Recognition of a molybdopterin-guanine dinucleotide biosynthesis adapter protein by an antibody Fv

A tyrosine flanked by two glycines, at the point where a helix gives way to a loop, marks this site on the molybdopterin-guanine dinucleotide biosynthesis adapter protein of Lachnospiraceae. All structures and binding effects described here are computed, and none is measured.

Target sequence: MREDSVKDDRQLIFAISGYKNSGKTTMIENLIPILTGYGYKVATIKHDAHDFEPDVPGTDTYRHRKAGALGTAIFSGRRWRIERDAKEKISVKELIKAFPDADVILLEGFKNSGYPKYVCSCPEENADASKIAEVILDMINSK

Starting Fv: VH: QVQLVQSGAEVKKPGASVKVSCKAFGYTFTKSLIHWVRQAPGQGLEWVGWIRPNNGNTNYAQKFQGRVTMTRDTSISTAYMELSRLRSDDTAVYYCARHPRRGFRLDIWGQGTMVTVSS VL: DIQMTQSPSSVSASVGDRVTIACRASESVRNFLNWYQQRPGKAPQLLIYAASTLQSGVPSRFSGSGSGTDFTLTINSLQPEDFATYYCQQVYSYPWTFGGGTKLEIK

Predicted starting complex, target first:
């Protein structure tokens, strides 16, 4: 069967910034279903200034990493993941390339990145997610 | 005036495929989604899935996953739904409906396409 | 999947009557609830969206209320063209699901 050509494959990168506890995660949680509800694929990228544990203690891949593996990957028919030690500082631009099929990539944080953004102040005073979604949708639909 | 015009009725045998078309008029086809909803004779409405015309993204109800394919041709403002491996309980009227640029609703419906699956 | 239950499944009424139709969701859909009218042999038509917002061109005798899990469609002063089947639909999460319908018949 012949597939129609897709004329608009541009990704929109949009940041949700703000201080700790300003409501960034909640804003992203509320934005995702609105954007996917309109038929857009959404990915997220977060910078954590502190070290983090990406795996569940006691699992096979956790044990591989604790034994000294450079990194590990796991996959099933539904999903996959990869974890690596950071040899050099990894850039947000490199992480964006990991999601070539996302229509929208939401960045949590990245206040000074230069991407279009909404800056959260506090949960009670932040704009409603539907209003922020309208801005994002207008940027995507500008073509 | 905004409208969706669908292709005509189809009679198919079990195991065949059917492809229904839905042509959009009076609005920017690529800024809205097209949903497909079916209705078996004397029964209620059942959501089949949607396509986003500008990028071709789709979402199908689980029961149709693997048997339904939704496509579009933006040059003629037309969406398509193809259902394969037809069986008698696929007999229904198939509607396309517009999910507008803003708001979660189906505000314009096609006239429906009757698909009859019988031996 | 969110199940939508309508009651009653049918109702008989006279022109001029006030009719109410109930729709219940198996879990909260907030205000993401639409109502459609389907006349015999015709496609559904949107009446109400976001639980209570009247679609453009729909007569003001139609109104919707409720939030969360319990919703009501009200038709004030029933007209001959209102004899049809009515469906609610949740649009909170995919798959979008419809109620079983309420057939409104002339008494």
């Amino acid at each position: 069967m012949r597939e129609d050509s897709v004329k608009d494959d541009r990704q929109l990168i949009f940041a949700i910034s703000g201080y700790k506890n300003s409501g960034k995660t909640t804003m992203i949680e509320n934005l995702i279903p609105i954007l996917t509800g309109y038929g857009y694929k959404v990915a997220t990228i977060k910078h954590d200034a502190h070290d983090f544990e990406p795996d569940v203690p006691g699992t096979d891949t956790y044990r591989h990493r604790k034994a000294g593996a450079l990194g590990t990957a796991i996959f099933s028919g539904r999903r996959w993941r990869i974890e690596r030690d950071a040899k050099e500082k990894i850039s947000v631009k490199e992480l964006i390339k990991a999601f070539p099929d996302a229509d929208v990539i939401l960045l949590e944080g990245f206040k000074n990145s230069g991407y279009p953004k909404y800056v959260c102040s506090c949960p009670e005073e932040n704009a409603d997610a539907s209003k922020i979604a309208e801005v994002i949708l207008d940027m995507i639909n500008s073509k | 005036q905004v409208q969706l015009v669908q292709s005509g009725a189809e009679v198919k045998k079990p195991g065949a495929s059917v492809k229904v078309s839905c042509k959009a008029f009076g609005y920017t086809f690529t800024k809205s989604l097209i949903h497909w909803v079916r209705q078996a004779p004397g029964q209620g409405l059942e959501w089949v899935g949607w396509i986003r015309p500008n990028n071709g993204n789709t979402n199908y109800a689980q029961k149709f996953q693997g048997r339904v394919t939704m496509t579009r041709d933006t040059s003629i403002s037309t969406a398509y739904m193809e259902l394969s491996r037809l069986r008698s309980d696929d007999t229904a009227v198939y509607y396309c409906a517009r999910h507008p640029r803003r708001g979660f609703r189906l505000d314009i419906w096609g006239q429906g396409t009757m698909v009859t699956v019988s031996s | 999947d969110i199940q939508m239950t309508q009651s009653p499944s049918s109702v008989s009424a006279s022109v001029g009557d006030r009719v109410t139709i109930a729709c219940r969701a198996s879990e909260s859909v907030r205000n993401f609830l639409n109502w459609y009218q389907q006349r015999p042999g015709k496609a559904p038509q949107l009446l109400i969206y976001a639980a209570s917002t009247l679609q453009s061109g729909v007569p003001s005798r139609f109104s919707g209320s409720g939030s969360g899990t319990d919703f009501t469609l009200t038709i004030n002063s029933l007209q001959p063209e209102d004899f049809a089947t009515y469906y609610c639909q949740q649009v909170y999460s995919y798959p979008w699901t419809f109620g079983g319908g309420t057939k409104l018949e002339i008494k």

Numbering is sequential along each chain. The tyrosine is target Y38, and in the starting Fv, the first working design, heavy-chain L33, H99 and F104 gather around it.

1. Change: heavy-chain R102S. Predicted hold on the target: far looser. The arginine lies against target E134 and L137, hydrogen-bonds to the E134 backbone and forms a salt bridge with D138. Serine has neither that reach nor that charge, a likely cause of the loss, though the mutant cannot be placed reliably on the target.

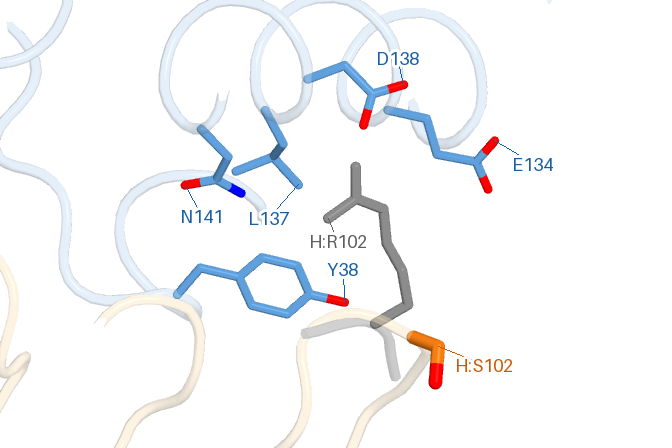
Heavy-chain R102S is overlaid on the working design's pose, with the old side chain gray, the new one orange and target Y38, E134, L137 and D138 blue. These views use one predicted model apiece and draw its polar contacts as dashes; only those that persist from model to model count as bonds in the text.

2. With heavy-chain P100W, predicted binding weakens sharply. The proline only grazes target Y38, and the mutant's position is uncertain, so contacts do not explain the result. Proline may hold CDR-H3 in a shape that the bulky tryptophan disturbs.

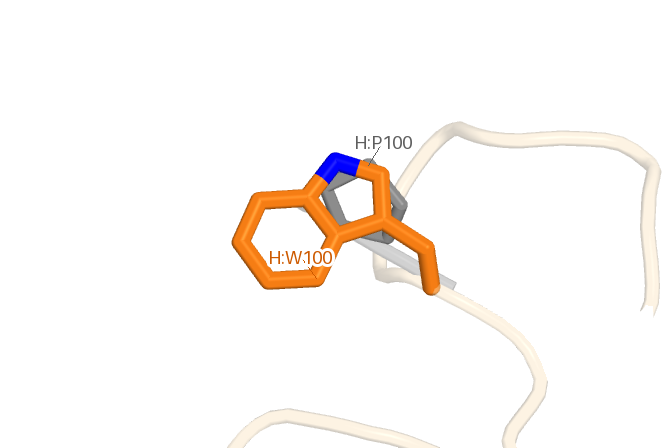
Heavy-chain P100W is shown with no target residue near enough to draw.

3. Heavy-chain R52K has an unfavorable predicted effect on binding. The arginine hydrogen-bonds to target Y40 and the Y38 backbone while resting on G39 and Y40. No dependable arrangement emerges for lysine, but since it keeps the charge, arginine's flat group of several hydrogen-bond donors seems to matter.

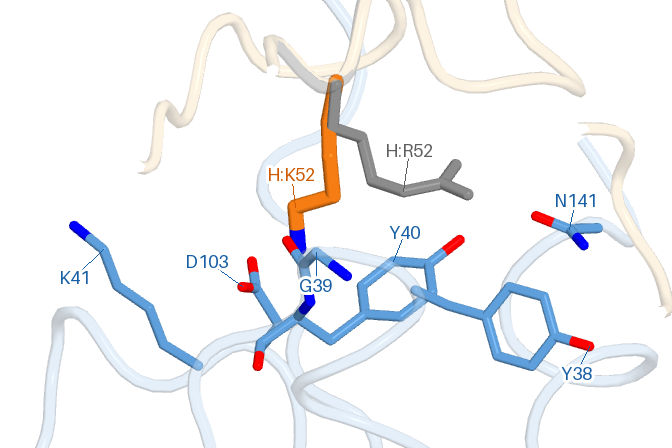
Heavy-chain R52K is overlaid on the working design's pose beside target Y38, G39 and Y40.

4. Once heavy-chain R101L is introduced, the Fv is predicted to become a much weaker binder. R101 forms a salt bridge with target D138. The mutant's contacts are unresolved, but leucine cannot pair with a carboxylate, which plausibly accounts for the loss.

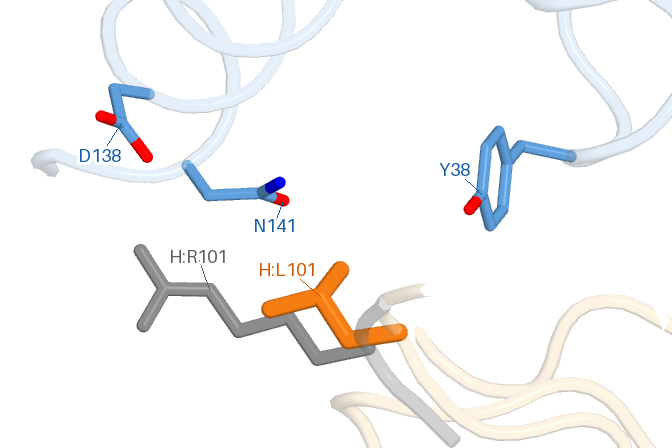
Heavy-chain R101L is shown with target Y38, D138 and N141.

5. Change: heavy-chain G103S. Expected grip on the target: looser. The glycine backbone hydrogen-bonds to target Y38, whereas the mutant has no well-defined placement. Even a small side chain may crowd this turn or restrict its backbone angles.

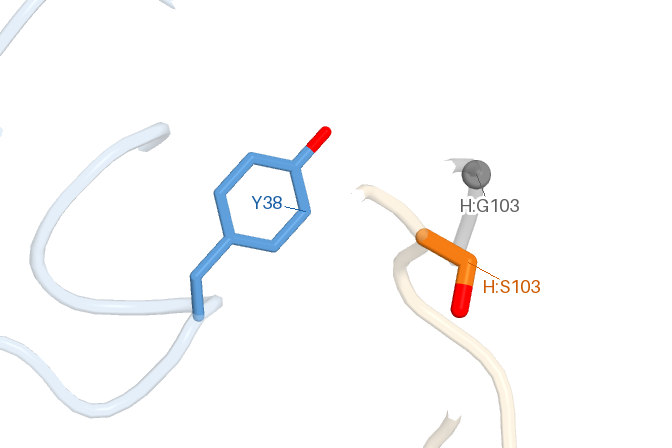
Heavy-chain G103S is shown beside target Y38.

6. With heavy-chain N57Y, modelled binding weakens greatly. The asparagine hydrogen-bonds to target D103 and the G39 backbone, and lies against K41. An aromatic ring is probably too large to reproduce this compact polar link, although the model leaves its position unsettled.

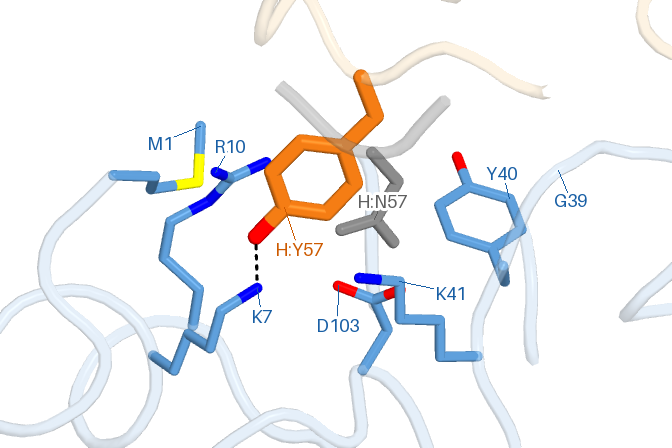
Heavy-chain N57Y is shown with target residues including G39, Y40, K41 and D103.

7. Heavy-chain N57Q is computed to be strongly unfavorable for binding. Glutamine keeps the amide that bonds to target G39 and D103 but carries it one carbon farther out. Again no trustworthy complex results, and the two substitutions together suggest that side-chain length matters here.

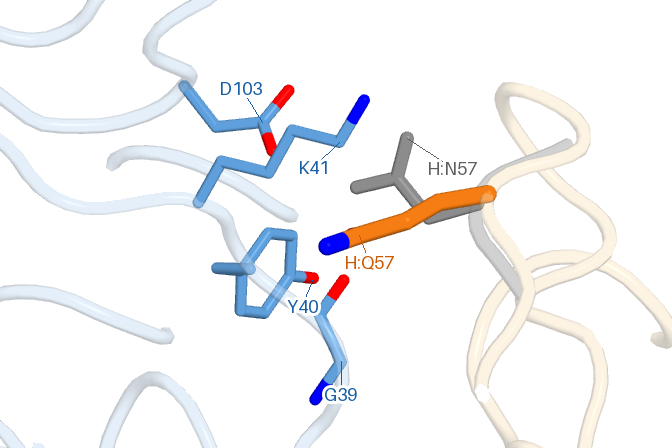
Heavy-chain N57Q is overlaid on the working design's pose near target G39, Y40, K41 and D103.

8. Once heavy-chain F104Y is introduced, the Fv becomes a tighter binder in the prediction. Phenylalanine touches target I34, G37 and Y38, whereas tyrosine keeps only I34, and the Fv shifts on the target. The heavy-chain K31 backbone now hydrogen-bonds to target Y38, heavy-chain H99 meets target G37, and light-chain R30 meets target E29. Heavy-chain R52 stops resting on target G39, and heavy-chain N55 and N57 lose their hydrogen bonds to target D103 and G39, respectively. The benefit may owe more to this repositioning than to any contact of the hydroxyl. This mutant becomes the working design.

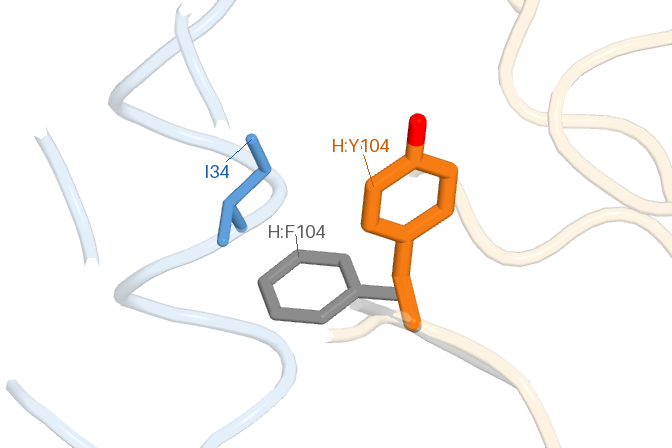
Heavy-chain F104Y is shown near target I34, with the previous Fv laid onto the new pose.

9. Change: heavy-chain W50Q. Predicted hold on the target: much looser. The tryptophan covers target G39, where the lack of a side chain lets a flat ring approach the backbone. Glutamine presumably cannot supply so broad a surface, and the mutant finds no reliable fit.

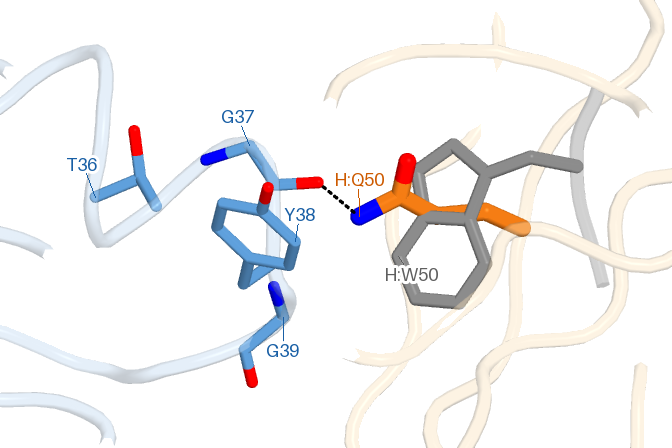
Heavy-chain W50Q is shown with target T36, G37, Y38 and G39.

10. With heavy-chain R102S, now alongside Y104, predicted binding improves. In the shifted complex the arginine lies against target E134 and forms its salt bridge there instead of with D138. Serine fits against target A133 and E134 and hydrogen-bonds to the latter. Heavy-chain R101 gains a salt bridge with target E134, and new hydrogen bonds join the heavy-chain S32 backbone to target Y38 and heavy-chain R52 to the target G39 backbone. The contrast with mutant 1 suggests that the shift has changed what this position needs, so that a small residue now lets its neighbors settle in. The substitution is carried forward.

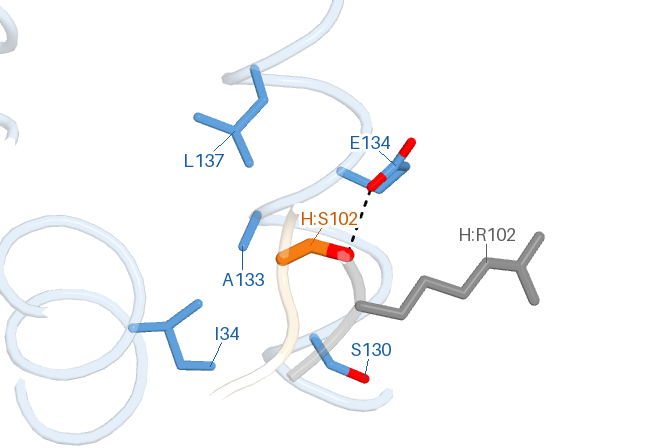
Heavy-chain R102S is shown with target I34, S130, A133, E134 and L137.

11. Heavy-chain Y104N has a favorable computed effect on binding. The ring's contact with target I34 gives way to a hydrogen bond to the backbone of target P33, while heavy-chain R101 loses its salt bridge with target E134. A short amide seems well suited to a carbonyl accessible near the end of a helix. N104 joins S102 in the working design.

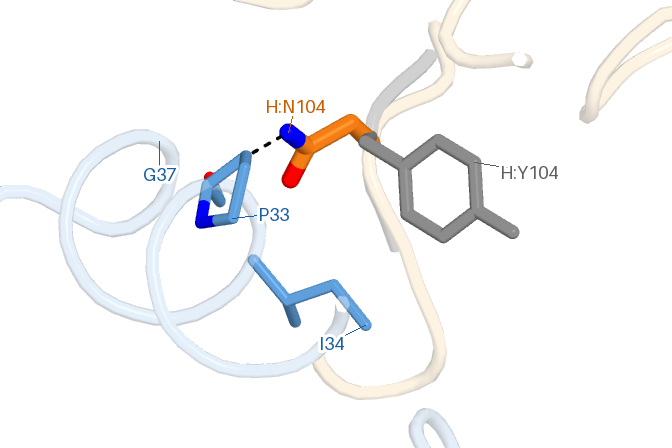
Heavy-chain Y104N is shown with target P33, I34 and G37.

12. Once light-chain F32L is introduced, the Fv is expected to bind more weakly. Phenylalanine spans target N30, P33 and I34, but leucine reaches only P33. Heavy-chain R101 trades its hydrogen bond to the target E134 backbone for a salt bridge, heavy-chain S102 no longer rests on that glutamate, and heavy-chain S32 loses its bond to target Y38. The ring thus appears to steady the wider interface as well as cover the helix.

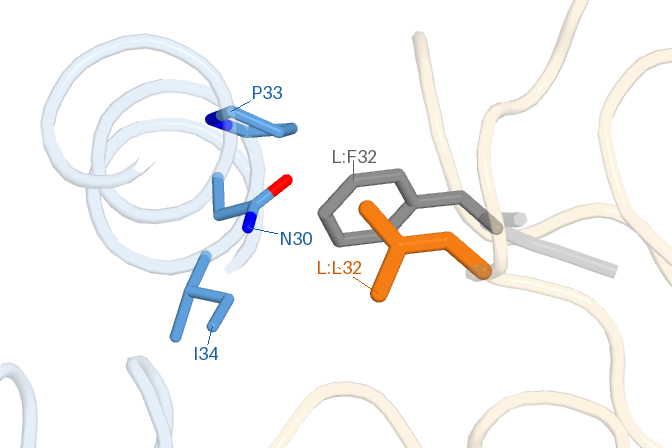
Light-chain F32L is shown with target N30, P33 and I34.

13. Change: heavy-chain N104M. Modelled hold on the target: looser. Methionine lies against target P33, I34 and G37 but gives up the hydrogen bond to the P33 backbone, and light-chain W96 loses touch with target G37. Added nonpolar contact apparently fails to repay those losses.

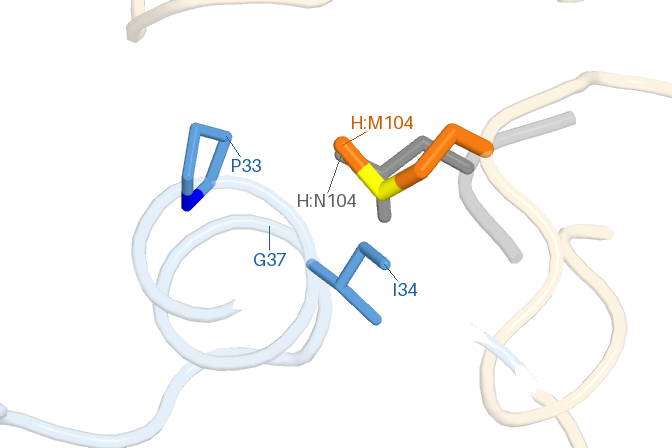
Heavy-chain N104M is shown with target P33, I34 and G37.

14. With heavy-chain N54G, predicted binding holds about steady. The asparagine merely brushes target N141 and glycine makes no lasting contact, so there seems little to lose. The working design keeps N54.

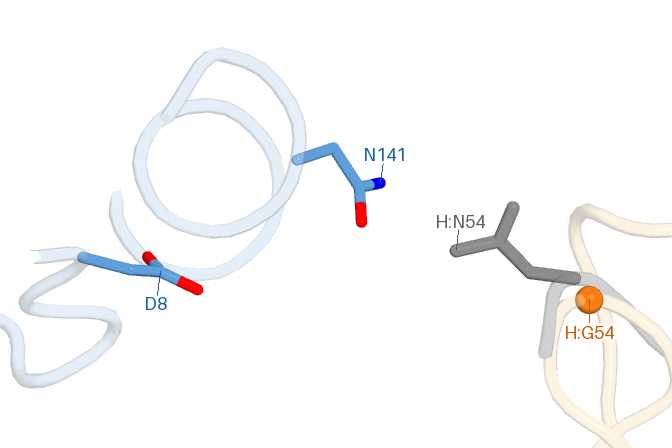
Heavy-chain N54G is shown with target D8 and N141.

15. Heavy-chain R52I is predicted to be highly unfavorable for binding. The arginine now hydrogen-bonds to the backbones of target Y38 and G39 and leans on Y40, whereas isoleucine only skims Y38 and G39. Heavy-chain S32 also loses its bond to target Y38, and heavy-chain R101 and S102 each lose a contact with target E134. Together with the lysine mutant, this points to a need for arginine's reach and multiple donors.

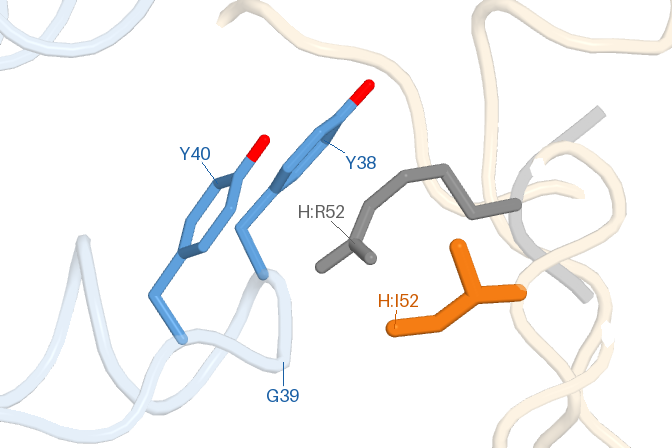
Heavy-chain R52I is shown with target Y38, G39 and Y40.

16. Once heavy-chain N55T is introduced, the Fv is computed to be neither appreciably tighter nor weaker as a binder. Neither residue keeps a steady contact with the target, the original bond to target D103 having gone in mutant 8. The working design is unchanged.

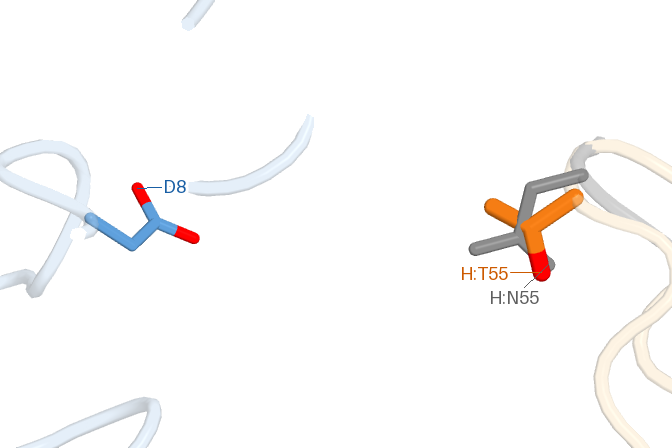
Heavy-chain N55T is shown with target D8.

The best design overall is mutant 11, which differs from the start by heavy-chain R102S and F104N. It is predicted to bind far better than the starting Fv, and its interface is modelled with confidence.

Final Fv: VH: QVQLVQSGAEVKKPGASVKVSCKAFGYTFTKSLIHWVRQAPGQGLEWVGWIRPNNGNTNYAQKFQGRVTMTRDTSISTAYMELSRLRSDDTAVYYCARHPRSGNRLDIWGQGTMVTVSS VL: DIQMTQSPSSVSASVGDRVTIACRASESVRNFLNWYQQRPGKAPQLLIYAASTLQSGVPSRFSGSGSGTDFTLTINSLQPEDFATYYCQQVYSYPWTFGGGTKLEIK

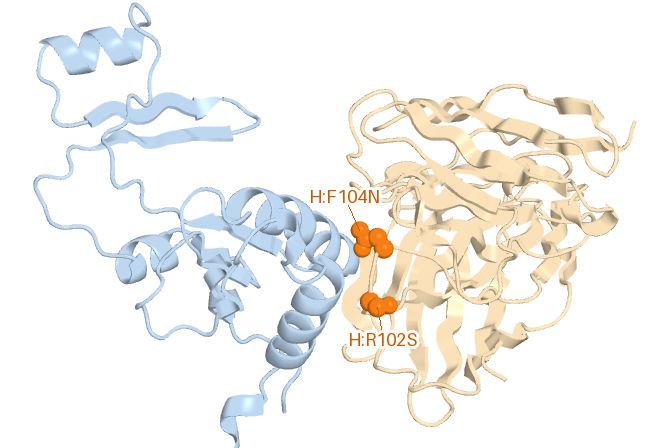
The whole final complex is shown with the target pale blue, the Fv pale orange and the side chains that differ from the start as orange spheres.

The predictions favor a binder that surrounds target Y38 and engages the exposed backbone beside it. Heavy-chain L33, H99 and R101 lie against the tyrosine, and the backbones of heavy-chain K31 and S32 hydrogen-bond to it. The flanking glycines take aromatic rings, with heavy-chain W50 on target G39 and light-chain Y94 and W96 on target G37. Target backbone carbonyls take hydrogen-bond donors, with arginine preferred at heavy-chain 52 and asparagine at heavy-chain 104.

Farther out, the models favor the broad ring of light-chain F32 across target N30, P33 and I34, and they pair heavy-chain R101 with target D138 and light-chain R30 with target E29. Serine is preferred at heavy-chain 102 only in the shifted complex, where heavy-chain 54 and 55 also tolerate the substitutions tried. The predictions argue against shrinking heavy-chain W50 or light-chain F32, replacing heavy-chain R52, or putting a purely nonpolar side chain at heavy-chain 104. They also disfavor the substitutions at heavy-chain N57, P100, R101 and G103, though these are tested only in the starting Fv.